Side-chain changes in a nanobody designed against an RWP-RK domain-containing protein

The target, an RWP-RK domain-containing protein from the NPAAA clade, had the sequence: MLSRKTVSEYFYMPISQAARELNVGLTHLKKRCRELGIQRWPHRKLMSLQTLIKNIQEQGEGYENDEKIRAAIEVLEREKRMVEEMPDLQLGDNTRRLRQACFKANYKKRKLMGMHEVHETTISP

The starting binder, a 113-residue nanobody, had the sequence: DVQLQASGGGSVQAGGSLRLSCVASQNISIFPLMGWYRQVPGSQRERVALIGRDSINYAGSVEGRFTISRDNAKNSIYLQMNNLKPEDSAVYYCRAFYFGSYWGQGTQVTVSS

Computed backbone of the complex, before any changes:
Amino acid sequence: MLSRKTVSEYFYMPISQAARELNVGLTHLKKRCRELGIQRWPHRKLMSLQTLIKNIQEQGEGYENDEKIRAAIEVLEREKRMVEEMPDLQLGDNTRRLRQACFKANYKKRKLMGMHEVHETTISP
Amino acid sequence: DVQLQASGGGSVQAGGSLRLSCVASQNISIFPLMGWYRQVPGSQRERVALIGRDSINYAGSVEGRFTISRDNAKNSIYLQMNNLKPEDSAVYYCRAFYFGSYWGQGTQVTVSS
């Protein structure tokens, strides 16, 4: 019987891949997740968090000792661990704010490098 | 970003032993899952052993003969391969799962009759 801890080690891949690597049927793995109280497989949520961490690290190159940059990464790393323990957890407001800040910074960076702008975001805000 | 270096392959006679090592460029404690795969020419890579924080999973063909282990202080995982058979001859690859897969370069294991 697959334990909660064993299943959580496979959260960093799509559920179909997890089934293959665990050598179980996909239907069996889905049933086991329901028994464990996991309603939604969290791979995309974890991917979103990791992408945000990478964006912050990339924008913070040369500022690695900046306390705000380190604190932001620590918050996001903690949220990843919380998702591993509680896969149905909704991500917090700090994550959303950091995502918005990284999007704005990447947009400015592309504009400064002379790339053609994608103006889809100018319609929404 | 993640680089994996596998080593320890070689030639042995059936019944012999080899120990494979895989050293990561980063702290392996960040990977929830790492392991070993192997490939013979003309086939896809197959799972040999996976090690997580709290689990170990072996392919049926190697269970009882192979032992996977992890040493976080040395950023390494190992595969102790005992009672080797000619069927175990393959290129062995180290793999880490984080967001997608990171593969090491292979190390050849050749088991002669």

The site was largely helical, with target Tyr12 and Met13 in a loop. Binder Pro32 and Leu33 (CDR1) and Leu50, Arg53, Asp54 and Ser55 (CDR2) gathered around target Glu9 and Tyr10, with Arg53 also reaching target Glu84. In CDR3, Arg95 paired with target Glu21, while Phe97, Tyr98 and Phe99 covered a stretch that included target Tyr12, Met13, Leu46, Met47 and Gln50. Residues were numbered sequentially along each chain, without an antibody numbering scheme. All structures were computed, and the effects on binding drawn from them were estimates, never tested by experiment.

The first mutant combined Leu33Gln with Leu50Thr, and predicted affinity rose sharply. Both leucines had rested against target Tyr10. Gln33 instead hydrogen-bonded to target Glu9 and Tyr10, whereas Thr50 kept no consistent contact. Binder Arg53 and Phe97 gained packing, although some hydrogen bonds elsewhere were lost. An amide plausibly suited the target's carboxylate and hydroxyl better than a hydrocarbon did, but the two mutations could not be credited separately. Both were carried forward in the running best.

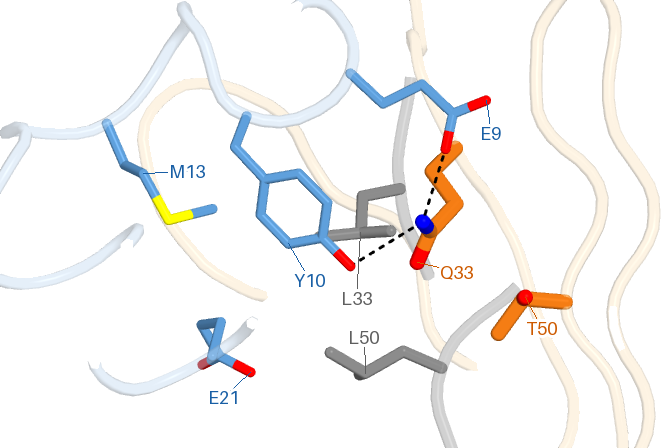
Leu33Gln and Leu50Thr near target Glu9 and Tyr10, with old side chains in gray, new ones in orange and target residues in blue. These views use one predicted model apiece and draw its polar contacts as dashes; only those that persist from model to model count as bonds in the text.

Asp54Ser, in CDR2, was predicted to be neutral. The aspartate had packed against target Lys5 while lying near the like charge of target Glu85. Serine kept the Lys5 contact and shed the charge, suggesting that the acid brought little net advantage. The running best retained Asp54.

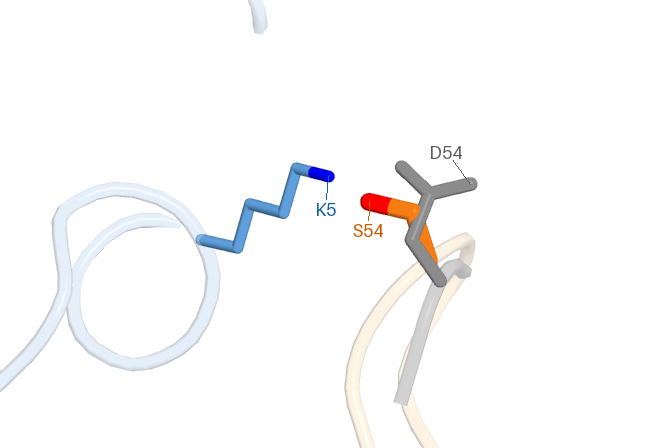
Asp54Ser beside target Lys5.

Pairing Asp54Ser with Tyr98Leu also left predicted affinity about level with the running best. Tyr98 had packed on target Tyr12 and hydrogen-bonded to target Gln50 and Lys80. In a shifted pose, leucine preserved only the packing, while Ser54 still met target Lys5. The tyrosine's hydrogen bonds therefore appeared dispensable in this setting. Neither mutation was kept.

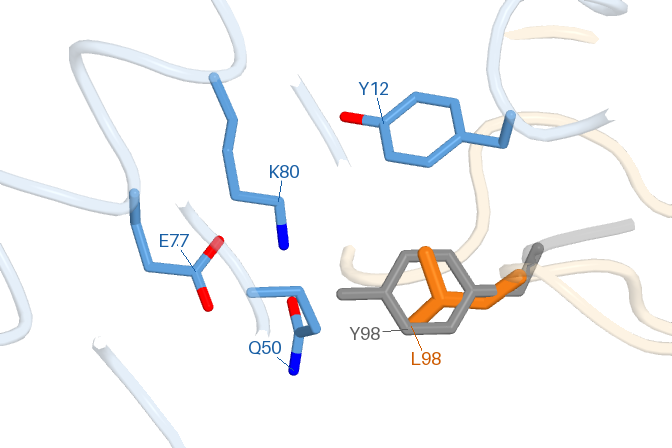
Tyr98Leu among target Tyr12, Gln50, Glu77 and Lys80.

With Pro32Asn, predicted affinity fell steeply. The CDR1 proline had lain against target Glu9 and Tyr12, and the mutant could not be placed reliably on the target. Proline restricts the backbone as well as offering a nonpolar ring, so asparagine may have cost both loop shape and fit.

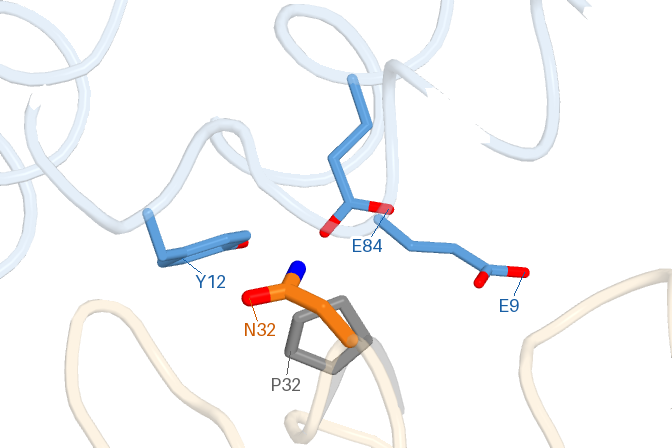
Pro32Asn, laid onto the earlier design's pose, near target Glu9 and Tyr12.

Arg53Lys was predicted to be strongly deleterious. Arg53 had formed a salt bridge with target Glu84 and packed against both that residue and target Arg81, despite the latter's like charge. Lysine held no lasting contact, and the pose moved. Positive charge alone seemed insufficient, perhaps because the contact needed arginine's reach and flat guanidinium group.

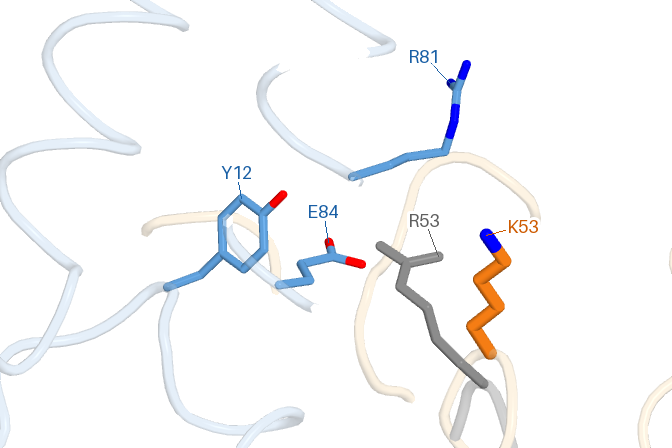
Arg53Lys near target Arg81 and Glu84.

Reversing the charge with Arg53Glu lowered predicted affinity greatly. No dependable pose emerged to replace the arginine's contacts. Glutamate might in principle have paired with target Arg81, but it could not bridge to target Glu84 and may have been repelled by it.

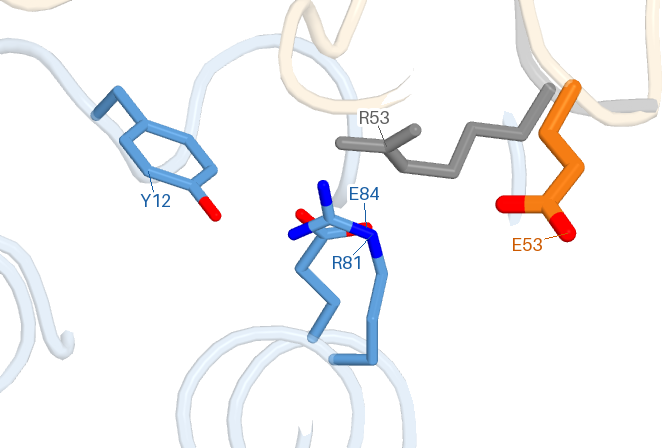
Arg53Glu, laid onto the earlier design's pose, near target Arg81 and Glu84.

The double mutant Gln33His and Arg53Asp was predicted to be highly deleterious. His33 gave up the glutamine's hydrogen bonds, instead packing on target Glu9 and bonding to target Glu84. Asp53 lost the salt bridge and only grazed target Arg81. As the binder shifted, its Tyr98 lost contact with target Tyr12 and Lys80. The loss of arginine could have sufficed to explain the result, so the effect of histidine remained unresolved.

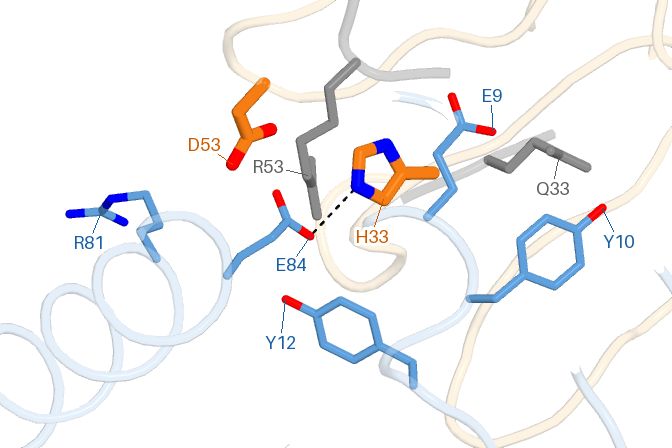
Gln33His and Arg53Asp with target Glu9, Tyr10, Arg81 and Glu84.

Asp54Tyr together with Arg95Lys produced a large fall in predicted affinity. Tyr54 kept the packing on target Lys5 and added packing and a backbone hydrogen bond to target Glu9, while Lys95 preserved the salt bridge to target Glu21. These contacts did not explain the fall, and neither mutation could be singled out.

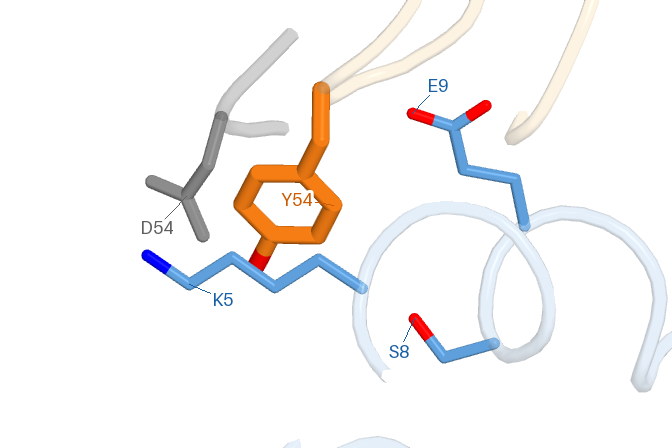
Asp54Tyr near target Lys5, Ser8 and Glu9.

Predicted affinity also dropped far below the running best with Arg53Ser, which yielded no trustworthy pose. Serine was presumably too short to pack on target Arg81 and had no charge to offer target Glu84. That even an uncharged residue fared poorly suggested that arginine made a specific contribution.

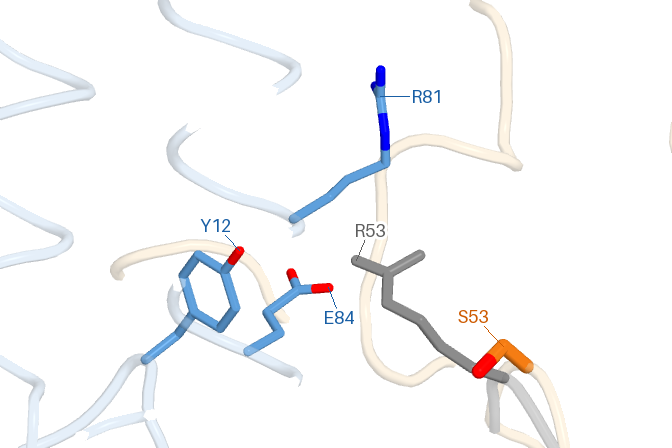
Arg53Ser near target Arg81 and Glu84.

Gln33Val was predicted to be markedly deleterious. Valine packed on target Glu9 and Tyr10, but its side chain could not form the hydrogen bonds that glutamine had made to them. Several hydrogen bonds of the starting design returned elsewhere, while binder Arg53 and Phe97 each lost a packing contact. The comparison supported a polar role for position 33 that packing did not replace.

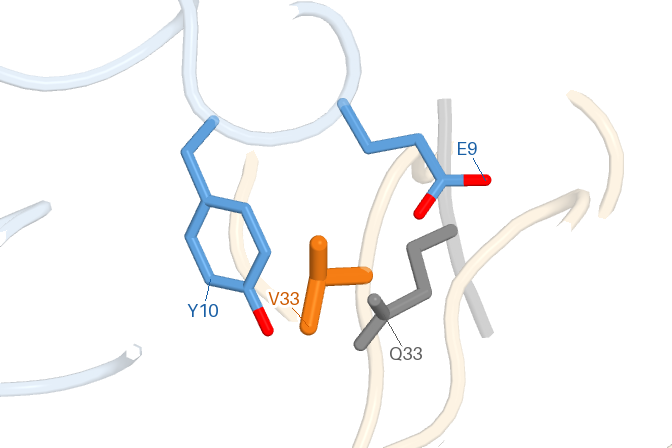
Gln33Val against target Glu9 and Tyr10.

For Pro32Gln, the fall in predicted affinity was severe. The proline's contacts with target Glu9 and Tyr12 gave way to an uncertain placement of the binder. Glutamine, like asparagine, is flexible and polar, and its extra length apparently did not make up for the compact ring.

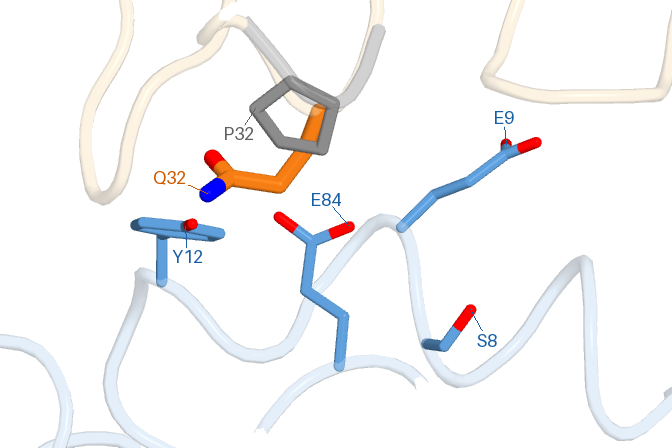
Pro32Gln, laid onto the earlier design's pose, near target Glu9 and Tyr12.

In CDR3, Phe99Val sharply reduced predicted affinity. The phenyl ring had packed against target Tyr12, Leu46, Met47 and Gln50, a largely nonpolar patch, and with valine no reliable pose was found. Valine is also hydrophobic, so the likely shortfall was in size and shape.

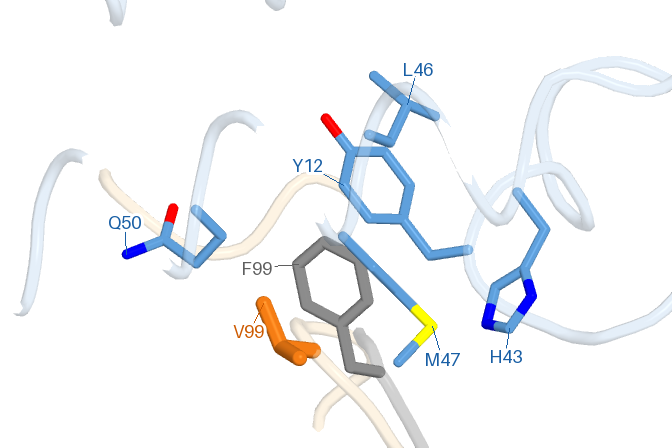
Phe99Val facing target Tyr12, Leu46, Met47 and Gln50.

Combining Pro32Ala with Phe99Thr was predicted to be strongly deleterious. The mutant lacked both rings that had flanked target Tyr12 and could not be positioned with confidence. Threonine is about as small as valine and more polar, so it may have accounted for the loss by itself. Whether alanine was tolerable at position 32 stayed open.

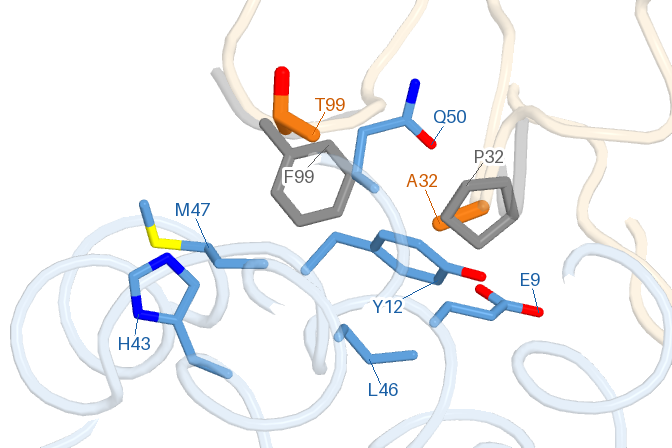
Pro32Ala and Phe99Thr, laid onto the earlier design's pose, near target Glu9, Tyr12, Leu46 and Met47.

Gln33Pro brought a steep decline in predicted affinity, and the binder's placement again became uncertain. Proline could not donate the hydrogen bonds that glutamine had offered at target Glu9 and Tyr10. Directly after binder Pro32, a second proline may also have distorted CDR1.

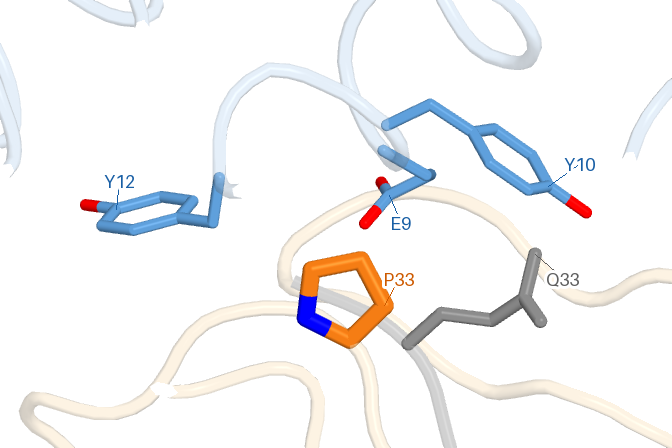
Gln33Pro near target Glu9, Tyr10 and Tyr12.

Phe97Met, in CDR3, was predicted to be beneficial. Methionine packed on target Tyr10 and Met13 just as phenylalanine had, so the contacts alone did not account for the gain. Its flexible, nonpolar chain may have fitted this surface more closely than a rigid ring. Met97 was carried into the new running best.

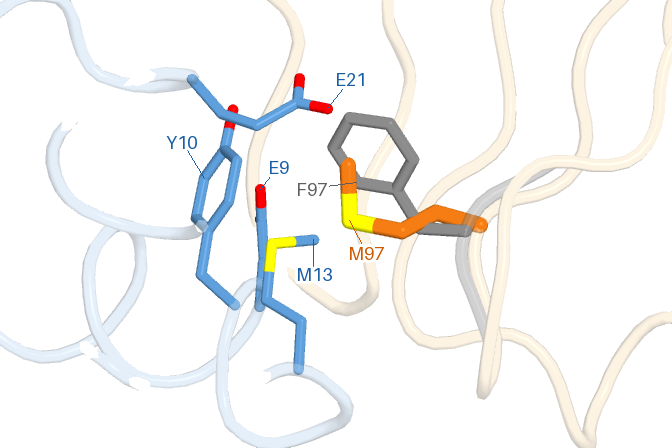
Phe97Met near target Glu9, Tyr10, Met13 and Glu21.

With Gly100Val added, predicted affinity rose. Neither glycine nor valine maintained contact with the target, but binder Met97 gained packing on target Glu9. The effect was probably indirect, since a branched residue allows fewer backbone conformations than glycine and might have steadied CDR3. This mutant became the running best.

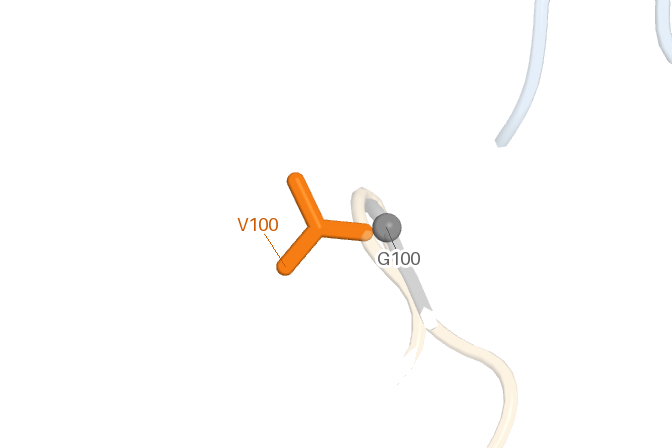
Gly100Val, with no target residue close enough to be drawn.

Tyr98Gly caused predicted affinity to fall by a wide margin. The tyrosine had packed on target Tyr12 and hydrogen-bonded to target Lys80, whereas glycine scarcely reached Tyr12. The pose shifted, and binder Gln33 lost both its hydrogen bonds. Because leucine had been tolerated here in an earlier background, the likelier cause was lost bulk, or added loop flexibility, rather than the missing hydroxyl. Tyr98 was retained.

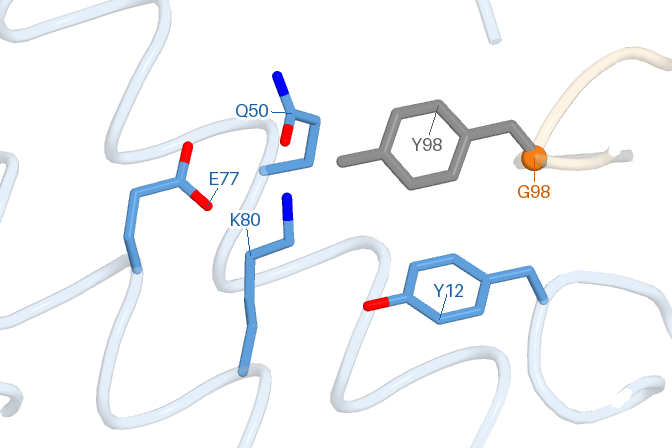
Tyr98Gly among target Tyr12, Gln50, Glu77 and Lys80.

The best design overall carried Leu33Gln, Leu50Thr, Phe97Met and Gly100Val. Its predicted affinity was far above that of the starting nanobody, and its interface was modelled with confidence. Its sequence was: DVQLQASGGGSVQAGGSLRLSCVASQNISIFPQMGWYRQVPGSQRERVATIGRDSINYAGSVEGRFTISRDNAKNSIYLQMNNLKPEDSAVYYCRAMYFVSYWGQGTQVTVSS

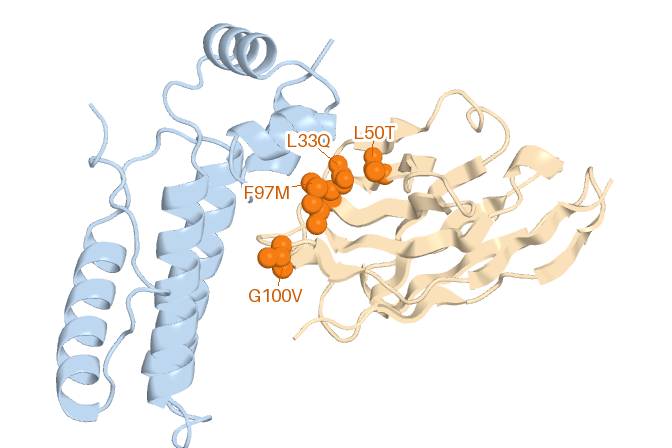
The final complex, with the target in pale blue, the binder in pale orange and side chains differing from the start as orange spheres.

For this target, the predictions favored a binder that combined nonpolar packing around target Tyr12 with well-placed polar contacts. On the nonpolar side, they favored Pro32 against target Glu9 and Tyr12, a large ring at position 99 against target Tyr12, Leu46, Met47 and Gln50, and bulk at position 98, where tyrosine and leucine both served. Methionine was preferred to phenylalanine at position 97, over target Tyr10 and Met13, and valine to glycine at the noncontacting position 100.

On the polar side, the predictions favored Gln33 bonded to target Glu9 and Tyr10, and specifically arginine at position 53 for target Glu84. The final model also held a hydrogen bond from binder Ser55 to target Glu9 and salt bridges from binder Arg95 to target Glu21 and binder Asp54 to target Lys5. The first two were never tested in isolation, and position 54 had accepted serine. The predictions argued against amides at position 32, valine or proline at 33, every tested replacement of Arg53, glycine at 98, small side chains at 99, and the pairing of Tyr54 with Lys95.